# Reading a nanobody interface on isoquinoline 1-oxidoreductase, one variant at a time

The target is the alpha subunit of isoquinoline 1-oxidoreductase from *Caulobacter vibrioides*, and the binder is a nanobody. All the structures and binding outcomes here are computed, not measured, so whether any of these designs really binds is unknown.

Target sequence: MAFNLTVNGESRIADVDGDTPLLWVLRDTLGLVGTKYGCGAALCGACTVHLDGVPVRACVTPISGVGEQKVTTIEGVGKTTVGAKVQAAWKAVDTPQCGYCQAGQIMSATALLATTPKPTDEEIDAAMNGNLCRCATYIRIKKAIKVAAGLEKA

Starting nanobody: QVQLQESGGGLVQPGGSLRLSCSASGSDFYGGRMGWYRQALGKQRELVANIDYYGDAEYIDSVKGRFTISRDNAKNMVYLQMNSLKPEDTAVYFCNANLISKDGRYRSEEYWGQGTQVTVSS

In silico complex, binder last:
């Protein structure tokens, strides 16, 4: 079945079964490999993308459930005002790059700051508790979020 | 059950203002793209404004500069501030939202409110 998607501001067509996870459409069908597979069960956050800005787990989102919503991945989040601030903060804090979890962390942080521009520690912890990092970089991730929000200096 | 409830409609003179509110009740959804449509008597329902989760808004040309859409993601609320109202703005205004389930499948479903009447006349 052909699904018409808007991904990072561009029209794309995916001819796949409607039960196909959005993660596999992004990676295998569309070649957008910045979105990572982790647990496959929405537990680790590595596959986080946005549907019209809402953070969702692409590993458990069927392509048939996307509809007309605009998909934003790590490849395109920098075009948003908030996403650009988050990415600049990640760079400024020199957050260690195991590589695998950072895309999901950035996507979750961007969604948090779109809702809560000056988050408390508790709000950061709640938003990020679904994003596991095997490199144990949580302290730097939390600092980067505060830097992006203007609450701290890098 | 998810329900969208509009409020804030009414009768107003030309040049006046109204603020419409819409709440999405339910605990297991993200408010995705939210917006306002209107339907004048004898016409098709038309988009007025929508707003994504980032707060980026789109408007039809006839309301640009006069209407402002905003949202409160923590409360699942969307608002339409309508200024400099004209008789041509008279319609039933409907709240619309794509709500994304938190049930592990992240399904998006479209919901509509029952509508609130806005009447602009002297």
């Amino acid at each position: 079945m052909a699904f018409n998607l808007t991904v990072n501001g561009e029209s794309r067509i995916a001819d796949v079964d409607g039960d196909t996870p959005l993660l596999w459409v992004l990676r295998d069908t569309l070649g957008l490999v910045g979105t990572k597979y982790g647990c496959g069960a929405a537990l680790c956050g590595a596959c986080t993308v946005h549907l019209d800005g809402v953070p969702v787990r692409a590993c458990v989102t069927p392509i048939s459930g996307v509809g007309e919503q605009k998909v934003t991945t790590i490849e395109g989040v920098g075009k948003t005002t908030v996403g650009a601030k988050v990415q600049a903060a990640w760079k400024a804090v020199d957050t260690p790059q195991c590589g695998y979890c950072q895309a999901g962390q950035i996507m979750s942080a961007t969604a948090l700051l779109a809702t809560t521009p000056k988050p408390t520690d508790e709000e950061i912890d709640a938003a990020m508790n679904g994003n596991l990092c095997r490199c144990a970089t949580y302290i730097r991730i939390k600092k980067a979020i505060k830097v992006a929000a203007g609450l701290e200096k890098a | 059950q998810v329900q969208l409830q509009e409020s804030g409609g009414g009768l107003v003179q030309p040049g006046g203002s109204l603020r419409l509110s819409c709440s999405a009740s339910g605990s297991d959804f993200y408010g995705g793209r939210m917006g306002w449509y209107r339907q004048a008597l004898g016409k098709q329902r038309e988009l007025v404004a929508n707003i994504d989760y980032y707060g980026d808004a789109e408007y039809i040309d006839s309301v640009k500069g006069r209407f402002t859409i905003s949202r409160d993601n923590a409360k699942n609320m969307v608002y339409l501030q309508m200024n400099s109202l004209k008789p041509e703005d008279t319609a039933v205004y409907f709240c619309n939202a794509n709500l994304i389930s938190k049930d592990g499948r992240y399904r998006s479903e479209e919901y509509w409110g029952q509508g609130t009447q806005v009447t602009v006349s002297s």

Residues are numbered sequentially along each chain. In the starting model, the nanobody sits on a target strand (Val54, Pro55, Val56), the loops beside it and a nearby helix. In CDR1, binder Tyr30 rests on target Val54 and Pro55, while binder Arg33 forms a salt bridge with target Asp52, despite having the like-charged Lys70 close by. In CDR2, binder Tyr53 pairs backbone to backbone with Asp52, binder Tyr54 hydrogen-bonds to target His50, and binder Glu58 forms a salt bridge with Lys70. CDR3 adds binder Ile100, against Val54 and Gln69, and binder Tyr106, against Val56, Arg57 and Val60. Each variant below is compared with the parent, the best design so far.

## Y30L + G32V

In this model, Y30L + G32V appears to leave the binder worse at binding the target, so the parent stays as it was. Both substitutions are in CDR1. Tyr30 covers Val54 and Pro55 in the parent, while Gly32 only grazes Val54. The variant's interface isn't modelled reliably enough to read new contacts. One plausible reason is that leucine gives up the aromatic ring that lay on the proline, though G32V could also be to blame.

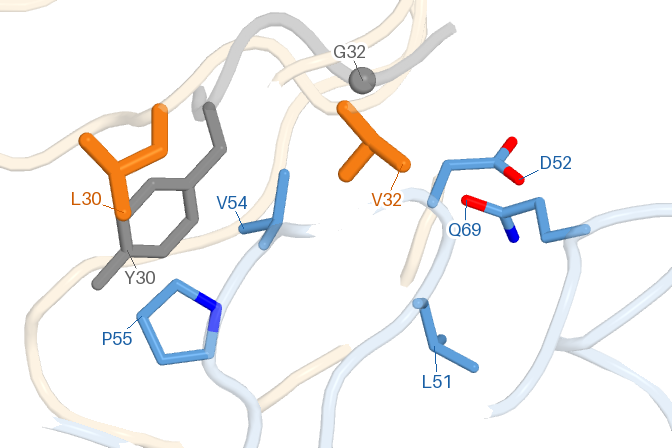
Y30L and G32V in close-up, with the old side chains in gray, the new ones in orange and target residues Leu51, Asp52, Val54, Pro55 and Gln69 in blue. Each close-up shows one of several predicted models, with close polar atoms joined by dashes; some don't hold up in repeat predictions, and the text doesn't count them.

## Y53F + Y54L

Binding call for Y53F + Y54L: a predicted improvement relative to the parent. Both CDR2 substitutions carry forward. Phe53 keeps the backbone pairing with Asp52 and the contacts with Gly53 and Val54, and now also reaches Ala111 and Ala114 on the target's helix. Leu54 loses the hydrogen bond to His50 but gains contact with Thr110. The likely reason is that less polar side chains suit this alanine-lined surface. The two changes were made together, so their shares can't be separated.

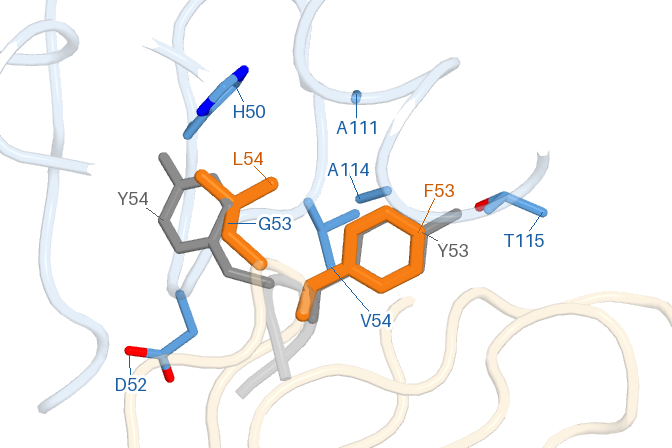
Y53F and Y54L beside target residues His50, Asp52, Gly53, Val54, Ala111, Ala114 and Thr115.

## G31A + L54Y

By the model's reckoning, the G31A + L54Y variant is a weaker binder than the parent, which is kept. Tyr54 recovers the hydrogen bond to His50 but loses Thr110, and neighboring Phe53 loses its contact with Ala111. Ala31, in CDR1, grazes Val54 just as Gly31 did. The contacts therefore point toward position 54, where the regained hydrogen bond may not repay the lost helix contacts.

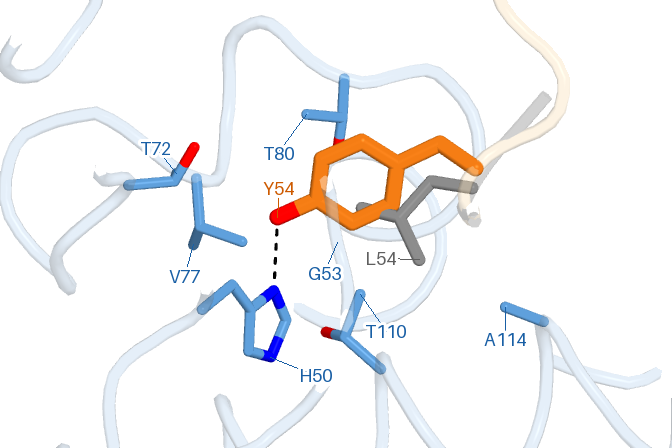
L54Y in close-up with target residues His50, Gly53, Thr72, Val77, Thr80, Thr110 and Ala114.

## G32Y + F53T

Once G32Y + F53T is in the sequence, affinity is predicted to be much lower, and neither substitution is kept. Phe53 had been lying across Gly53, Val54, Ala111 and Ala114. Threonine is smaller and more polar, so it probably can't cover the same nonpolar patch. Tyr32 also puts a bulky side chain where glycine had none. The modelled placement is too uncertain to show which change does more harm.

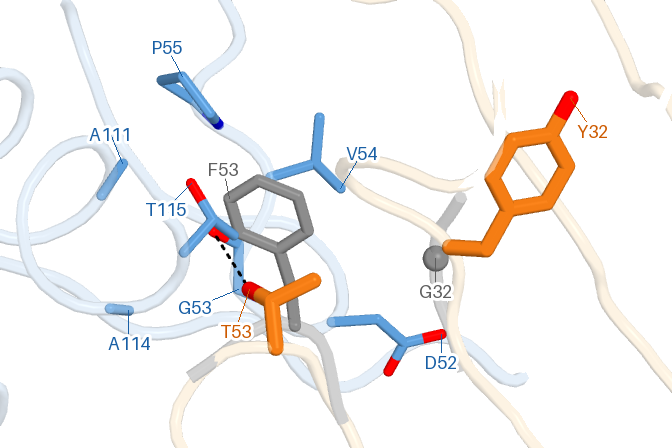
G32Y and F53T near target residues Asp52, Gly53, Val54, Pro55, Ala111, Ala114 and Thr115.

## R33Y + R105G

In this model, R33Y + R105G appears to leave the binder much worse at binding the target, and the parent stands. Arg33, in CDR1, holds the salt bridge with Asp52. Tyrosine carries no positive charge, so that attraction should be lost. Arg105, in CDR3, only brushes Val60 in this parent, so its removal has less obvious consequences. The variant has no dependable pose, which leaves the charge argument as an inference.

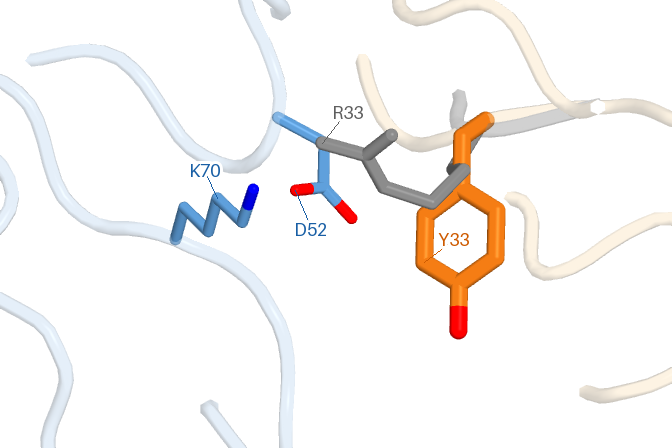
R33Y laid onto the earlier design's pose, with target residues Asp52 and Lys70.

## L54V + S108Y

Binding call for L54V + S108Y: predicted to be far weaker relative to the parent, which is retained. Leu54 contacts Gly53, Thr80 and Thr110. Valine is also nonpolar but shorter, so it may not fill the same space. In CDR3, S108Y replaces a small residue at the edge of Gln69 with a large aromatic one. No reliable contacts are available for either new side chain, so the loss can't be assigned.

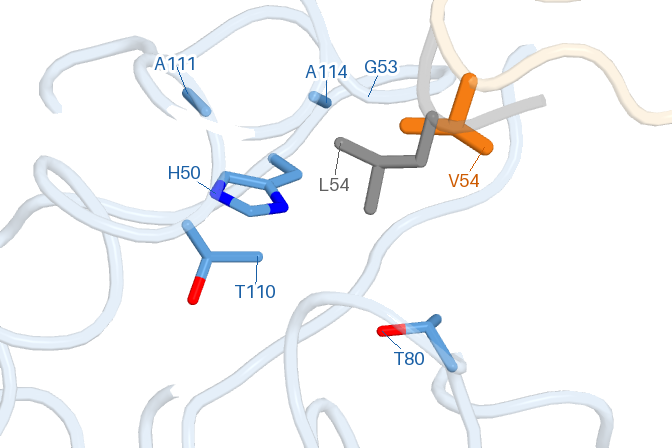
L54V in close-up with target residues His50, Gly53, Thr80, Thr110, Ala111 and Ala114.

## K102Q + Y106V

By the model's reckoning, the K102Q + Y106V variant is a stronger binder than the parent, and both CDR3 substitutions carry forward. Lys102 had no lasting contact with the target. Gln102's side chain hydrogen-bonds to the backbone of Pro55, and the residue also touches Val56. Val106 gives up Arg57 but keeps Val56 and Val60, adds Thr61 and forms a backbone pairing with Val60. Binder Arg105 now reaches Pro62 as well. A plausible reading is that a compact nonpolar residue lets the loop sit closer to the strand, though the pair was tested only together.

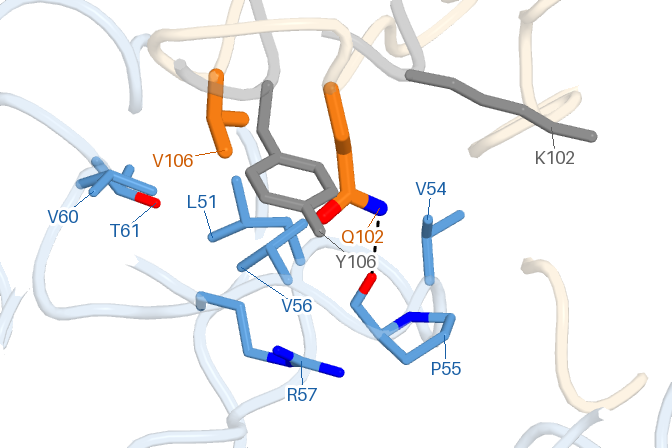
K102Q and Y106V with target residues Leu51, Val54, Pro55, Val56, Arg57, Val60 and Thr61.

## Y30Q + R33F

Once Y30Q + R33F is in the sequence, affinity is predicted to be much lower, so the parent doesn't change. Both substitutions fall in CDR1. Gln30 replaces an aromatic ring on Val54 and Pro55 with a polar chain, and Phe33 can't supply the charge that Arg33 offers Asp52. Either loss could matter. The variant's pose is too unsure to rank them.

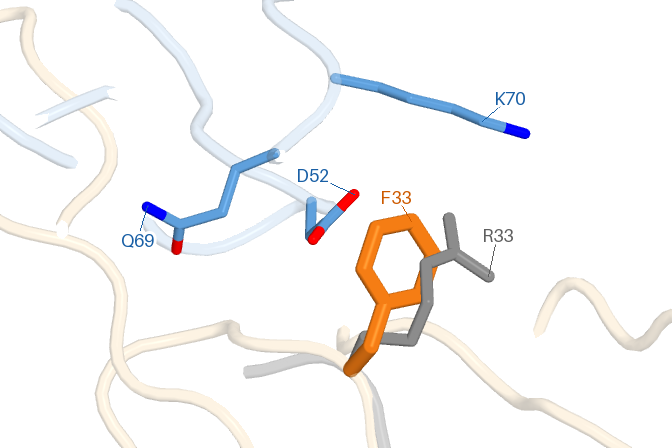
R33F laid onto the earlier design's pose, with target residues Asp52, Gln69 and Lys70.

## L54F + R105Q

In this model, L54F + R105Q appears to leave the binder much worse at binding the target, and neither substitution is kept. Phenylalanine is nonpolar like leucine but bulkier, and may not fit between Gly53, Thr80 and Thr110. R105Q removes a positive charge from the CDR3 residue that touches Pro62. With no trustworthy pose to inspect, both explanations remain open.

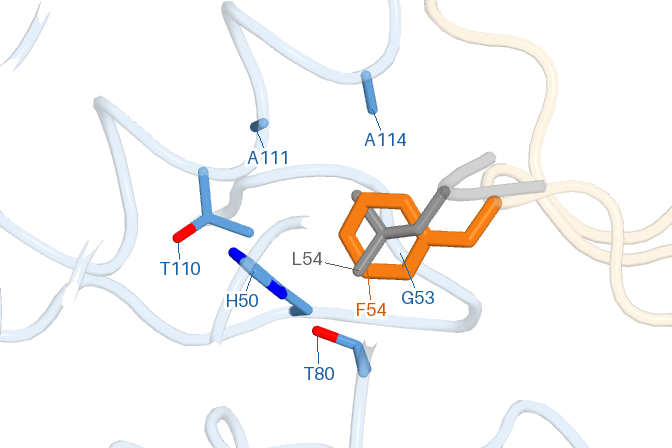
L54F in close-up with target residues His50, Gly53, Thr80, Thr110, Ala111 and Ala114.

## Y30I + I100S

Binding call for Y30I + I100S: predicted to weaken relative to the parent, which stays in place. Ile30 still touches Val54 but loses Pro55. Ser100, in CDR3, loses the contact with Val54 that Ile100 made, probably because it is small and polar. Changes also appear elsewhere: Phe53 loses Ala111, and Gln102 loses both its hydrogen bond to Pro55 and its contact with Val56.

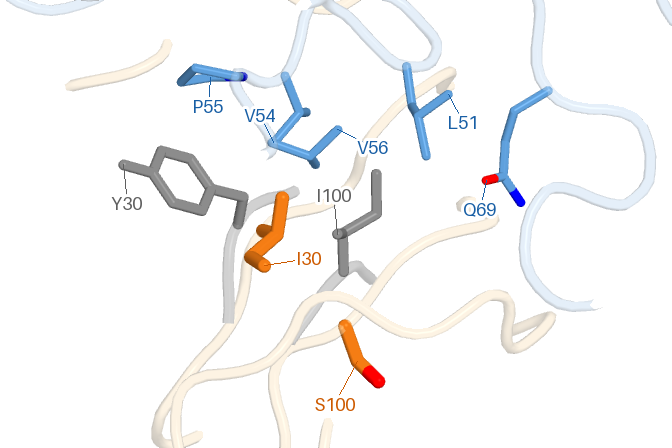
Y30I and I100S near target residues Leu51, Val54, Pro55, Val56 and Gln69.

## Y30N + I100M

By the model's reckoning, the Y30N + I100M variant is a much weaker binder than the parent, which is kept. Met100 holds on to Val54 and adds Leu51, and Val106 gains Leu51 too. Asn30, however, only skims Val54 and misses Pro55, as might be expected of a small polar side chain replacing an aromatic one. Phe53 again loses Ala111, and Gln102 again loses Pro55 and Val56. The new contacts evidently don't make up for these losses in the prediction.

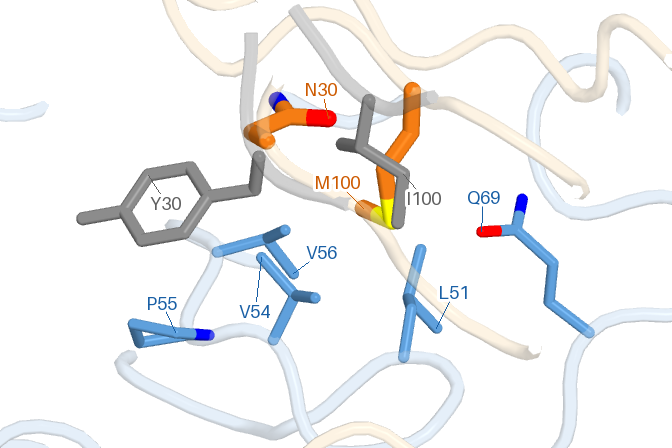
Y30N and I100M near target residues Leu51, Val54, Pro55, Val56 and Gln69.

## G32Y + S108T

Once G32Y + S108T is in the sequence, affinity is predicted to be much lower, and the parent remains. In the parent, Gly32 and Ser108 make only marginal contact with Val54 and Gln69, respectively. S108T is a modest change in size, whereas G32Y is a large one, so crowding in CDR1 is a reasonable suspicion. The uncertain pose can't confirm it.

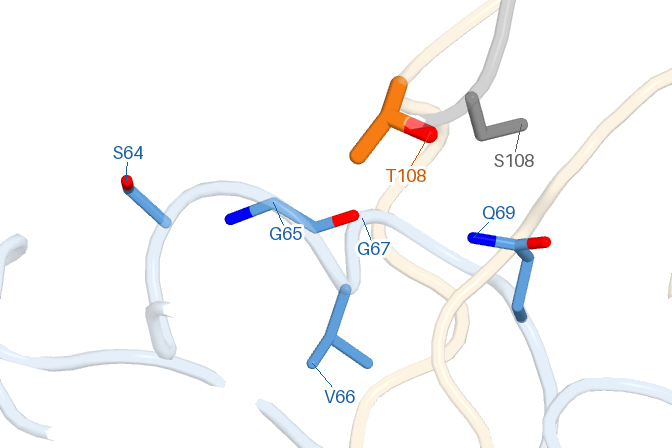
S108T laid onto the earlier design's pose, with target residues Ser64, Gly65, Val66, Gly67 and Gln69.

## Y30E + R33S

In this model, Y30E + R33S appears to leave the binder much worse at binding the target, and the parent is unchanged. Ser33 still contacts Asp52 and hydrogen-bonds to it, but without a positive charge it can't form the salt bridge. Glu30 barely meets Val54. Ile100 gains Leu51 and Ser108 gains Gln69, while Phe53 loses Ala111 and Val106 loses its backbone pairing with Val60. Losing the charge attraction is a likely contributor, alongside the change at position 30.

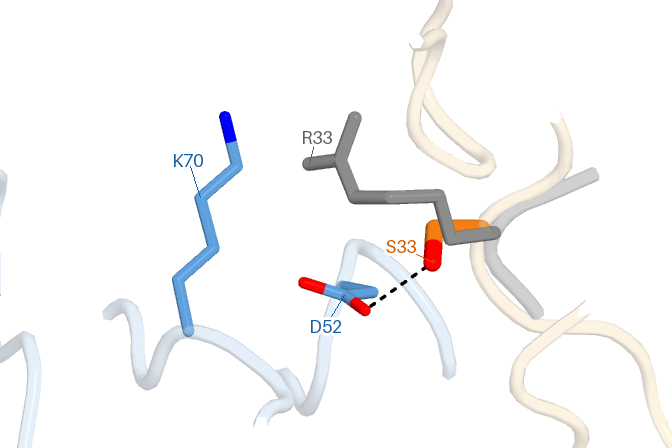
R33S in close-up with target residues Asp52 and Lys70.

## F53Y + S108D

Binding call for F53Y + S108D: predicted to be far weaker relative to the parent, which is retained. F53Y restores the starting residue, returning a polar hydroxyl to a side chain that lies against Ala111 and Ala114. S108D places a negative charge near Gln69. Either could be unfavorable, but the model offers no settled pose with which to tell them apart.

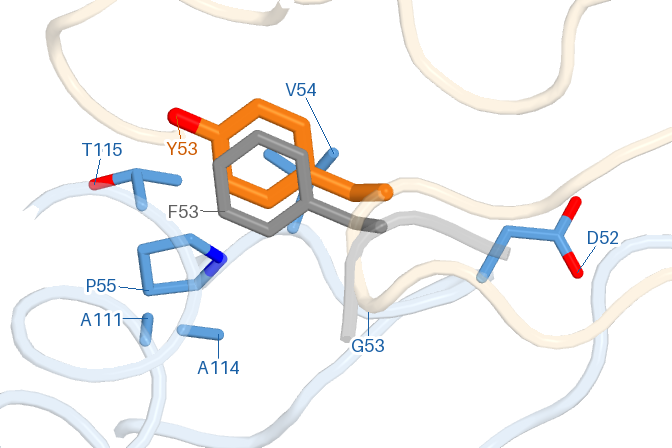
F53Y near target residues Asp52, Gly53, Val54, Pro55, Ala111, Ala114 and Thr115.

## G31A + S101F

By the model's reckoning, the G31A + S101F variant is a stronger binder than the parent, and both substitutions carry forward. The contacts don't explain why. Ala31 grazes Val54 as Gly31 did, and residue 101, in CDR3, has no lasting target contact either before or after the change. An effect on the nanobody's own loops is possible, but nothing here demonstrates it.

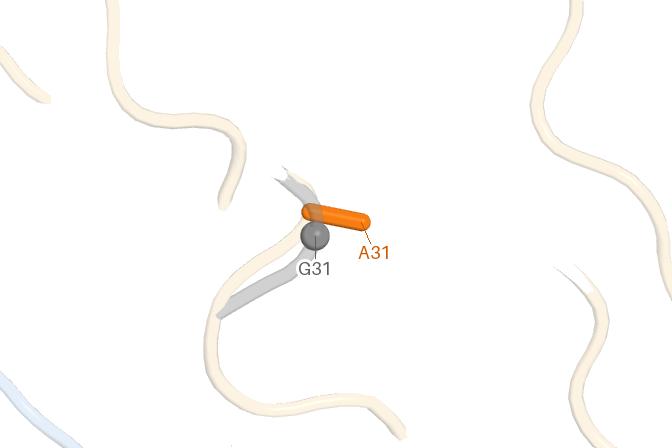
G31A in close-up, with no target residue near enough to be drawn.

## F53L + Q102H

Once F53L + Q102H is in the sequence, affinity is predicted to be much lower, so neither substitution is adopted. Leu53 keeps the backbone pairing with Asp52 and the contacts with Gly53 and Val54, but trades Ala111 and Ala114 for Thr115. His102 only skirts Pro55, losing the hydrogen bond and Val56. Binder Arg105 also loses its salt bridge with target Asp19, while Ser108 gains a hydrogen bond to Gln69. Leucine's smaller, non-aromatic side chain may cover the helix less well, but the CDR3 losses could matter just as much.

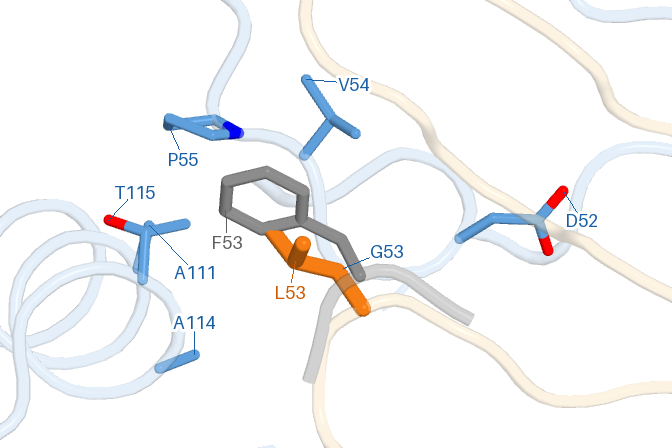
F53L near target residues Asp52, Gly53, Val54, Pro55, Ala111, Ala114 and Thr115.

## The final design

The overall best is the parent carrying G31A, Y53F, Y54L, S101F, K102Q and Y106V. It is predicted to bind far better than the starting design, and its modelled interface earns moderate confidence.

Final nanobody: QVQLQESGGGLVQPGGSLRLSCSASGSDFYAGRMGWYRQALGKQRELVANIDFLGDAEYIDSVKGRFTISRDNAKNMVYLQMNSLKPEDTAVYFCNANLIFQDGRVRSEEYWGQGTQVTVSS

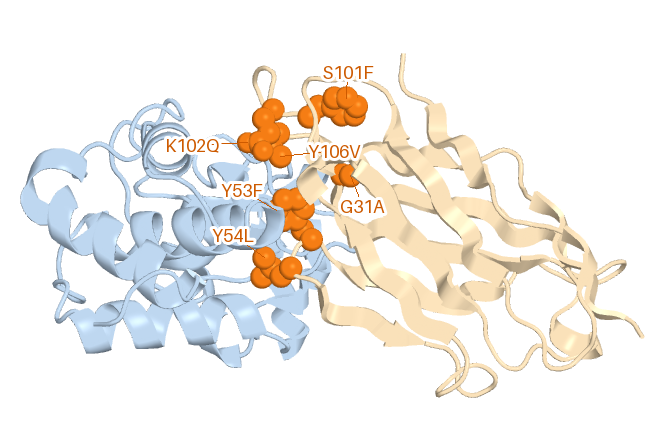
The whole final complex, with the target in pale blue, the binder in pale orange and the side chains that differ from the start as orange spheres.

## What this target wants from a binder

The predictions favor an aromatic, mostly nonpolar contact with the strand and helix, framed by charge pairs. At position 30, tyrosine suits Val54 and Pro55: leucine, glutamine, isoleucine, asparagine and glutamate all came in variants that fared worse. At position 33, arginine suits Asp52, and tyrosine, phenylalanine and serine all accompanied large losses. Every one of those variants carried a second change, so these are consistent patterns, not isolated effects.

In CDR2, phenylalanine at 53 is favored against Val54, Ala111 and Ala114, over tyrosine, threonine or leucine. Position 54 favors leucine over tyrosine, valine or phenylalanine, which suggests that both size and polarity matter there. In CDR3, Gln102 and Val106 work as a pair along Pro55, Val56 and Val60, and a nonpolar residue at 100 meets Val54. Arg105 can reach Asp19 and Pro62. Glu58, paired with Lys70, was never varied, but its charge makes sense to keep.

It seems wise to avoid bulk at Gly32, polar replacements on the nonpolar patch, and the loss of positive charge opposite Asp52. Substitutions at Ser108 also came only in weaker variants, though always with company. Finally, G31A + S101F is a reminder that a predicted gain need not show up in the contacts. G31A also appeared in a weaker variant alongside L54Y, so it doesn't guarantee a gain by itself.